Swapping residues in a minibinder against a DUF6265 protein

The target is a DUF6265 domain-containing protein from Sphingomonadaceae.

Target sequence: MLLLFAAIASSSPGQVRDLSWLAGHWSECSSRGVTSETWTDARGGVMLGVSKAIRAGRTDWESMRIDTDAEGVALFASPKGQPSKRFRATSIAAGYAVFENTGHDFPQRVIYTRREDRLVGRIEGTINGEPRSIEWHYRAVALNDVCPVATP

Starting binder: MSDGFISLDDPDDPLADELRIFLKKEGLPPADSPDPEAQERRKRFLAKLKEYDEKQRRKRERRR

Computed backbone of the complex, before any changes:
Amino acid sequence: MLLLFAAIASSSPGQVRDLSWLAGHWSECSSRGVTSETWTDARGGVMLGVSKAIRAGRTDWESMRIDTDAEGVALFASPKGQPSKRFRATSIAAGYAVFENTGHDFPQRVIYTRREDRLVGRIEGTINGEPRSIEWHYRAVALNDVCPVATP
Amino acid sequence: MSDGFISLDDPDDPLADELRIFLKKEGLPPADSPDPEAQERRKRFLAKLKEYDEKQRRKRERRR
């Protein structure tokens, strides 16, 4: 048992095309606003993504890509055009992926879980010594879909 | 507590939205950042987080 686990030290999770299930347009609607996330497909070995949140009279956005570098598949996240942060893929499976960066406290992990037309985006880490998480519960939508709740 | 993480996702509290947006937009600056503006942003964020946690505690107590 013990020696057989030595091969887990550095998982080599697949290729960018193994994340094709993430591609599409995703939206989480609430009474206070909308968050959306959009990913291009994996053709060419790179997926390009954007997210935008419109809430309480504010708009926040982030650009992202999933790509491969010398150390493997990774998510690169650039909130509002800031220098990107690299989250190494540590798990890739059908409808499930984990990207990690332990070089800072929050977020340390970005996790995507898809089942049918539902996508959960989750970030995790430590804030002031406590483990914290944030989730977005998306549904698949058409590009630029408008939330059905009464934003007049 | 099924996974040991404290959620910042109360759908009924606008402060949850503010905290989520801050973290997505800027991240949490490190406690030891040498940048005074980053330290000030960190302070403001932690004050709001404390306010959120207190509201969640009061909500939980009212439900009892």

Every structure and binding outcome here is predicted by computer, and none has been measured.

1. L8T with K24N comes out level with the starting binder in the prediction. T8 keeps the backbone hydrogen bond to target S133 but gives up leucine's packing against target R132 and I134. The shorter N24 loses lysine's contacts with target S51 and W136. Those losses seem tolerable here, but the starting design remains the parent sequence.

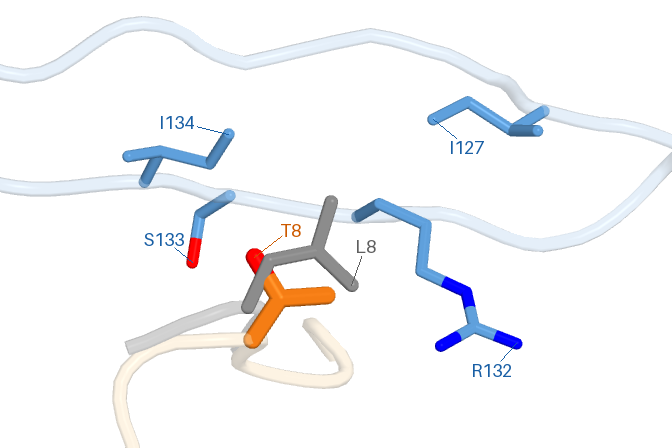
L8T near target R132, S133 and I134, with the old side chain gray, the new one orange and target residues blue. These views use one predicted model apiece and draw its polar contacts as dashes; the text goes by what most predictions agree on, which may be fewer bonds.

2. P11E plus I21G is also a tie in the prediction, so neither swap is kept. Position 11 hydrogen-bonds to target R32 through its backbone, which glutamate can do as well as proline. Glycine removes I21's packing on target R55 and D60, hinting that isoleucine contributes little against these charged residues.

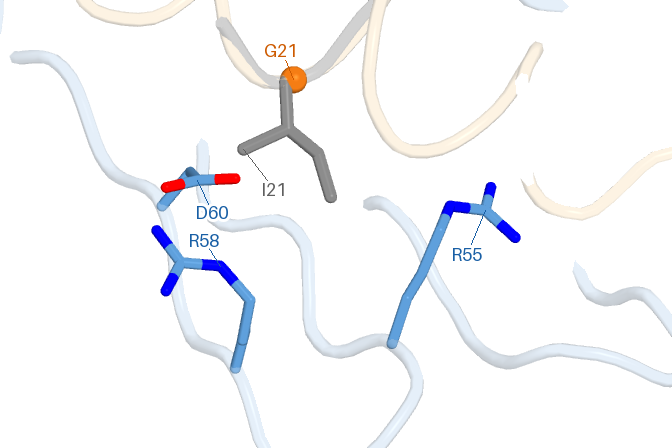
I21G with target R55, R58 and D60.

3. With F5Y and R20K, the prediction is about even and the parent sequence stands. Y5 keeps the ring against target E124 and P131 to S133, while adding hydrogen bonds to target R109 and E124. K20 loses arginine's salt bridge to target E28 but picks up target W136. Gains and losses may cancel, or both may be minor.

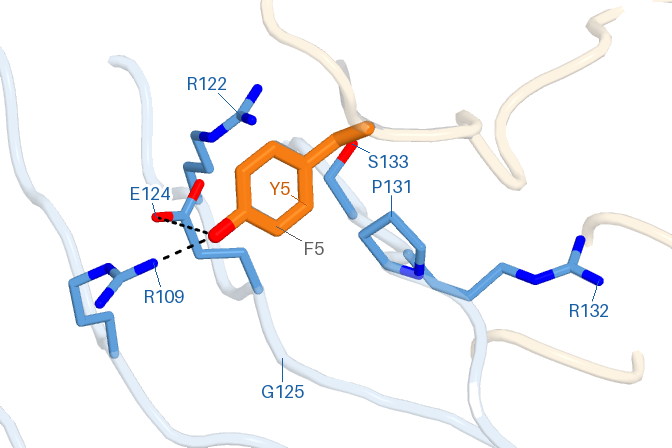
F5Y among target R109, E124, P131, R132 and S133.

4. The mutant carrying D9E, R20Q and I21M draws level in the prediction and is set aside. Neutral Q20 hydrogen-bonds to target R55, removing a pairing of positive charges, but forfeits the salt bridge to target E28. E9 puts its negative charge near target E135, and M21 extends its packing to target R58.

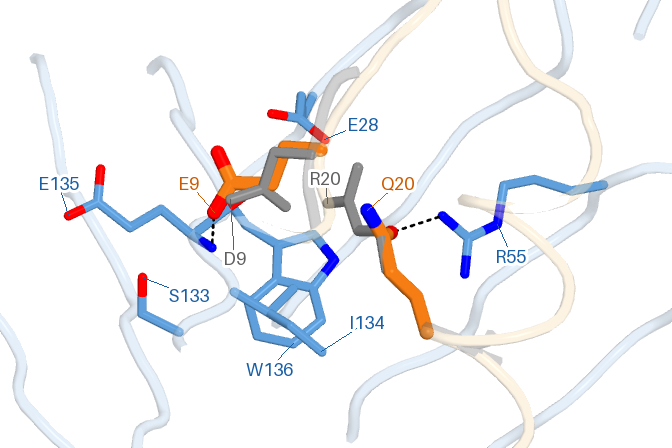
R20Q and D9E with target E28, R55, I134 and E135.

5. I21Q with Y52F comes out ahead in the prediction and becomes the parent sequence. Q21 trades packing on target R55 and D60 for glancing contact with target T35, A53, R55 and W136. Position 52, in the binder's second helix, has no lasting target contact with either ring. A polar amide may suit the charged surroundings of position 21, but the contacts do not explain the gain.

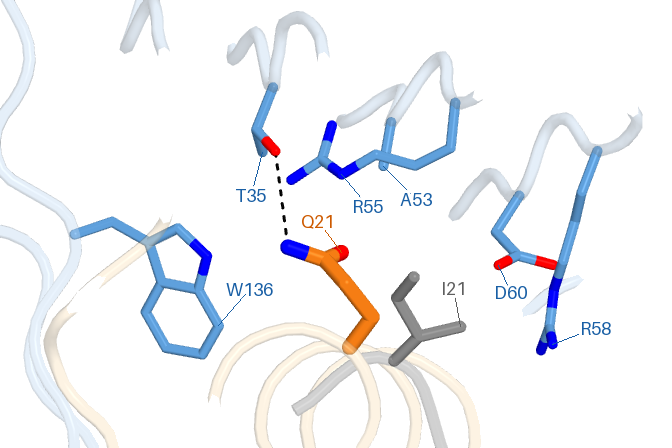
I21Q near target T35, A53, R55, D60 and W136.

6. D12S and L49Q together come out far behind in the prediction, with no reliable binding arrangement. In the parent sequence, loop residue D12 hydrogen-bonds to target S31, and L49 in the second helix rests against target I127 and R132. Putting a polar group on that hydrophobic contact could be costly, though either swap may be responsible.

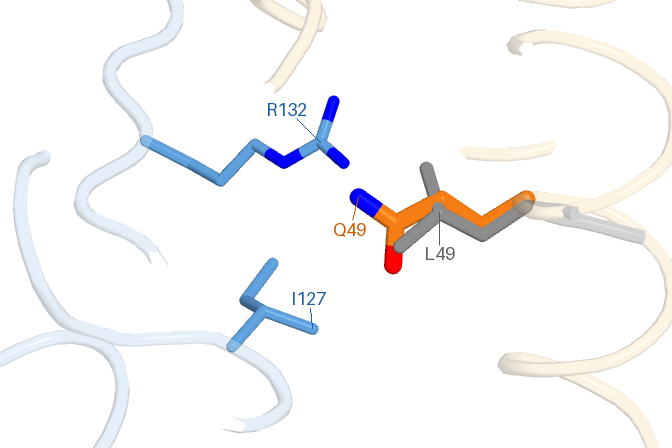
L49Q, with the mutant laid onto the earlier design's pose, beside target I127 and R132.

7. The prediction puts R20W with K25F far ahead, and this mutant takes over as the parent sequence. K25 sat near the like charges of target R58 and K80. F25 removes that repulsion and lies across target A53, D60, W61, E62 and K80, with a backbone hydrogen bond to target Q82. W20 gives up the salt bridge to target E28 and packs against target A53, R55, I134 and W136. Both rings plausibly cover more of the target's strands, and this mutant cannot separate their effects.

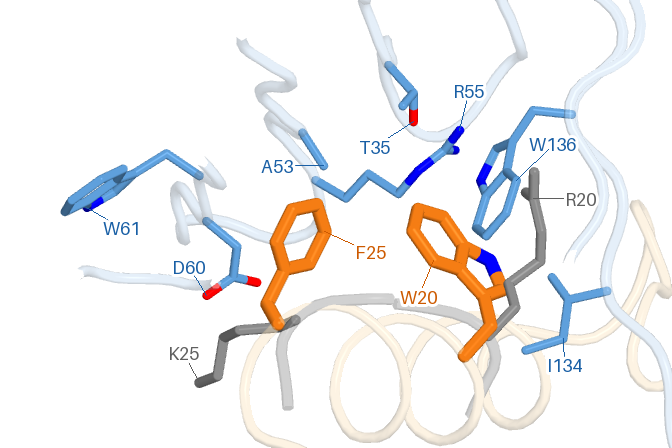
K25F and R20W with target A53, R55, D60, W61, I134 and W136.

8. L8P with L23F comes out far behind in the prediction. Proline has no backbone NH to donate, and the hydrogen bond from position 8 to target S133 disappears, as does neighbouring D9's bond to target E135. F23 retains leucine's partners, target F106, I127 and I134, and adds target R132. Disrupted pairing between the binder's loop and the target's strand is a likely cost, though the larger ring may also crowd the site.

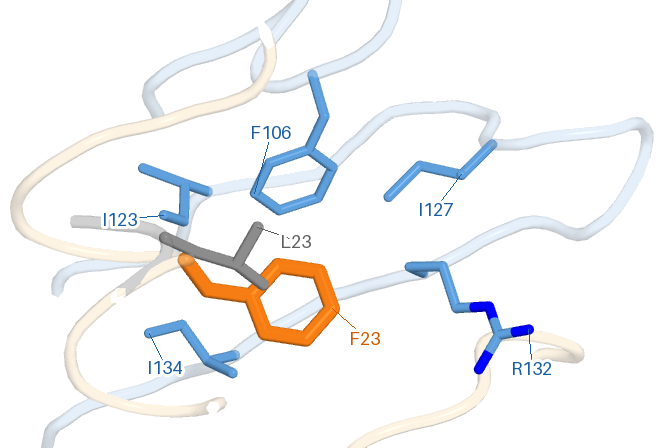
L23F against target F106, I127, R132 and I134.

9. Combining L8A, L23F and L49A also leaves the mutant far behind in the prediction. Neither alanine holds a target contact, and the binder shifts, pulling its F5 off target E124, P131 and R132. F23 still meets target F106, I127 and I134. Shrinking both leucines that touch target R132 may loosen the grip, but L23F, shared with the previous mutant, remains a suspect.

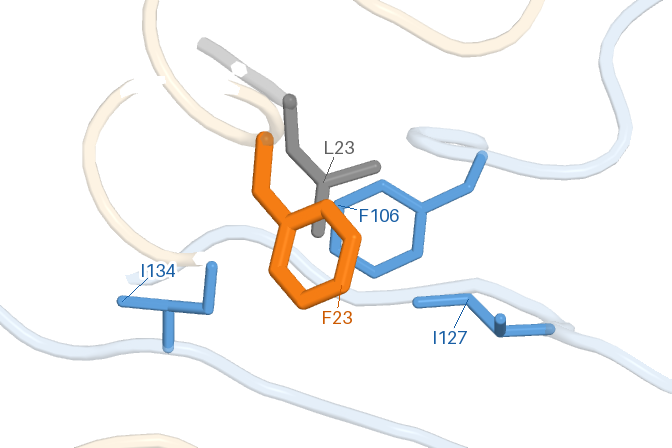
L23F with target F106, I127 and I134.

10. For L8I with Q39I, the prediction is again far behind the parent sequence. I8 only grazes target S133 and I134, and the backbone hydrogen bonds made by binder positions 8 and 9 are gone. Position 39, in the second helix, has no regular target contact before or after, which points toward L8I. Branching near the backbone is an incomplete explanation, since threonine is branched too and was tolerated in the first mutant.

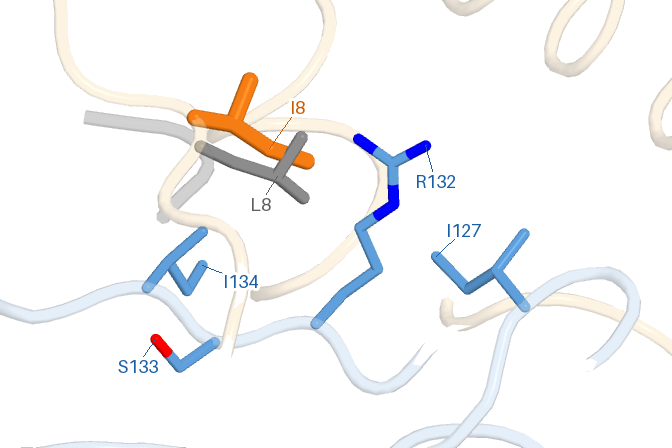
L8I beside target R132, S133 and I134.

11. P11A, D12A and D53Q come out far behind in the prediction. The two loop alanines keep much the same contact with target R32. Q53 loses the second helix's salt bridge to target R132, while also shedding a like-charge pairing with target E130. The binder moves and its F5 leaves its usual site. The salt bridge may anchor the helix, though the alanines could also reshape the loop.

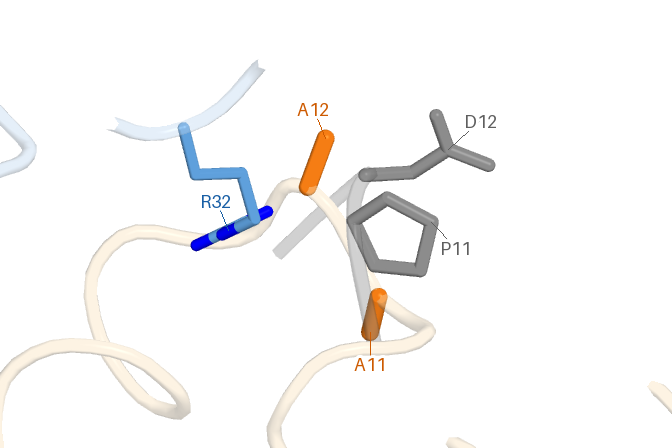
P11A and D12A near target R32, with the old binder laid onto the new pose.

12. D13W paired with L23P falls far behind in the prediction. Position 23 leaves target F106, I127 and I134 and merely brushes target E62, P79 and K80 as the binder shifts. Proline probably distorts the first helix while removing a hydrophobic anchor. W13's new backbone hydrogen bond to target R32 does not rescue the mutant.

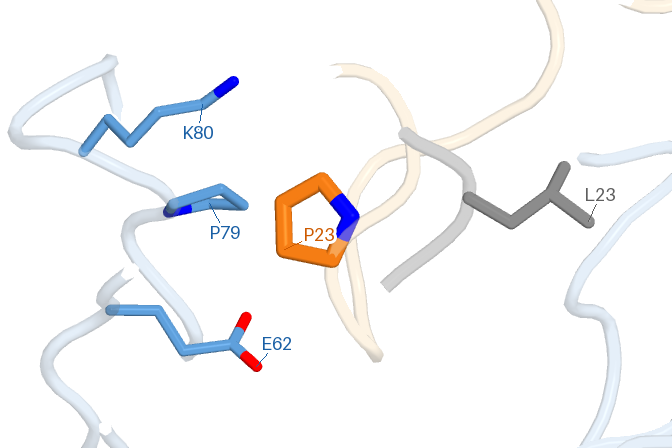
L23P near target E62, P79 and K80, with the old binder laid onto the new pose.

13. A mutant with P11E, D17E and F45V comes out far behind in the prediction. E11 packs on target R32 instead of hydrogen-bonding to it, and E17 forms salt bridges to both target R32 and R55. The smaller V45 loses phenylalanine's contact with target I127. Since P11E was tolerated earlier and E17 gains a partner, lost packing from the second helix is the likeliest cause, though it is not isolated.

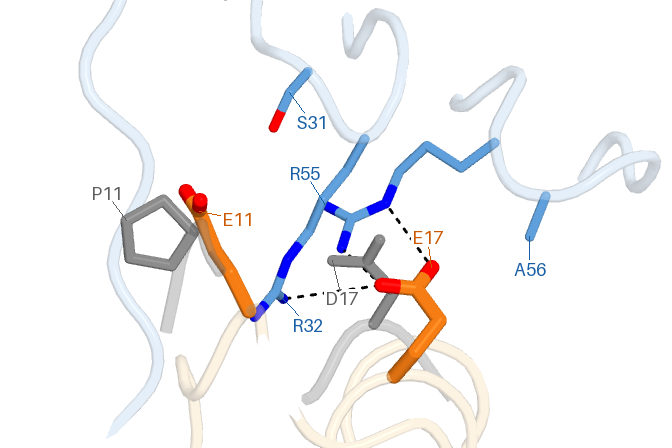
D17E and P11E with target S31, R32 and R55.

14. S2N, W20R and Q39I come out ahead in the prediction, and all three enter the parent sequence. Restored R20 regains the salt bridge to target E28 and the hydrogen bond to target E135's backbone, while still packing on target I134 and W136. Positions 2 and 39 stay clear of the target, so arginine is the most plausible source of the gain. In hindsight, this suggests that K25F drove the seventh mutant's improvement and that L8I hurt the tenth.

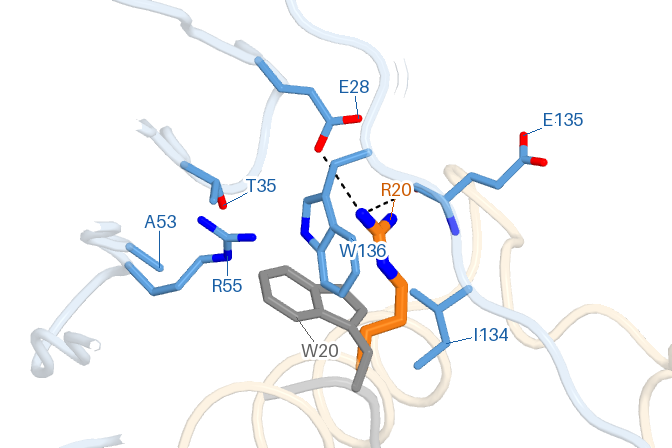
W20R with target E28, I134, E135 and W136.

15. L8G with D9G comes out behind in the prediction. Both loop positions lose their target contacts, including packing on target I134 and hydrogen bonds to the backbones of target S133 and E135. Binder D3 also loses its salt bridge to target R122. Adjacent glycines probably make this stretch too flexible to lie along the strand.

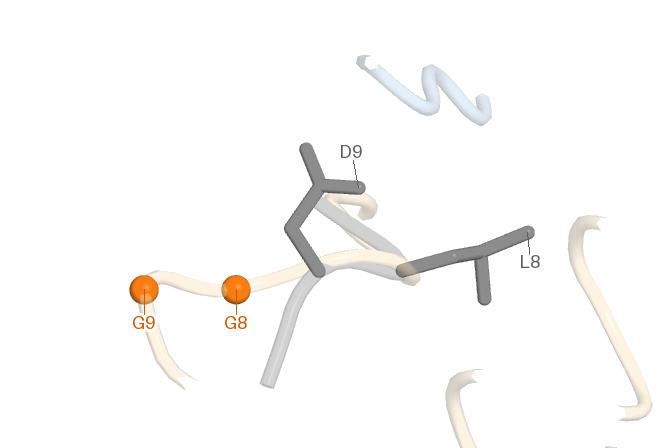
L8G and D9G, with the old binder laid onto the new pose and no target residue close enough to draw.

16. G4L, K24W and E26T end up far behind in the prediction. Position 4 just skims target P131 either way. W24 exchanges a salt bridge to target E62 and packing on target W136 for contact with target D60. T26 loses the salt bridge to target K80 and meets target E62 and A77 instead. Losing both charge pairs may explain the drop, as may tryptophan's bulk, since the smaller asparagine was tolerated at 24 earlier.

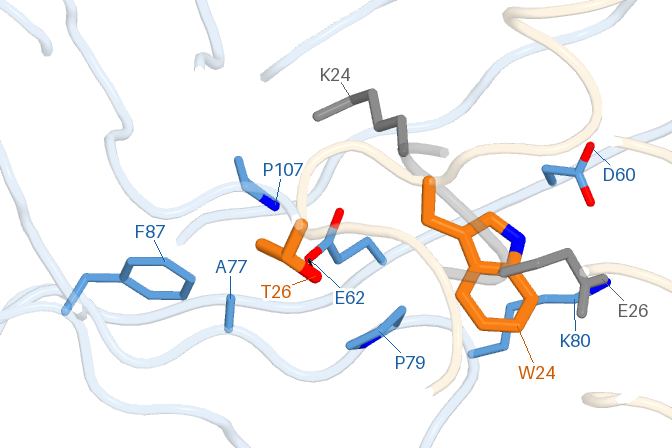
K24W and E26T with target D60, E62, A77 and K80.

The best design is the fourteenth mutant, which comes out far ahead of the start in the prediction and has a confidently modelled interface. It carries S2N, I21Q, K25F, Q39I and Y52F.

Final binder: MNDGFISLDDPDDPLADELRQFLKFEGLPPADSPDPEAIERRKRFLAKLKEFDEKQRRKRERRR

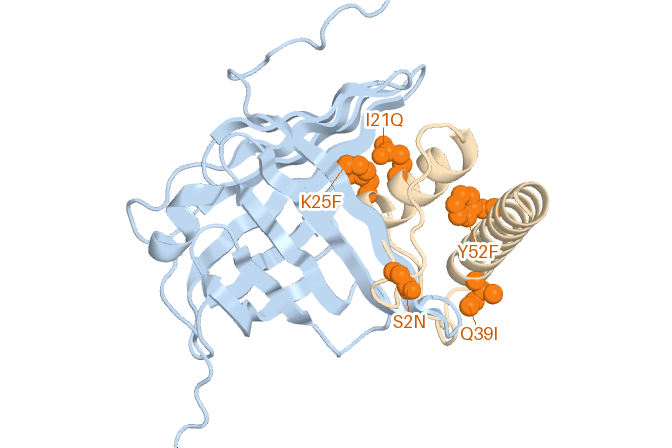
The whole final complex, with the target pale blue, the binder pale orange and side chains that differ from the start as orange spheres.

The predictions favor a binder whose N-terminal loop lies along target P131 to E135, held by hydrogen bonds from positions 6, 8 and 9, with an aromatic ring at 5 and leucine at 8. In the first helix, they favor L23 against target F106, I127 and I134, and F25 across target A53 and D60 to E62. Polar partners complete that helix: D17 and Q21 for target R55, R20 for target E28, K24 for target E62 and E26 for target K80. The second helix appears to need hydrophobic F45 and L49 against target I127 and R132, with D53 balancing that arginine's charge.

Most of these preferences are inferred from combined swaps. With that caveat, the predictions argue against proline, glycine, alanine or isoleucine at 8, proline or phenylalanine at 23, smaller or polar residues at 45 and 49, and removing the salt bridges around the end of either helix.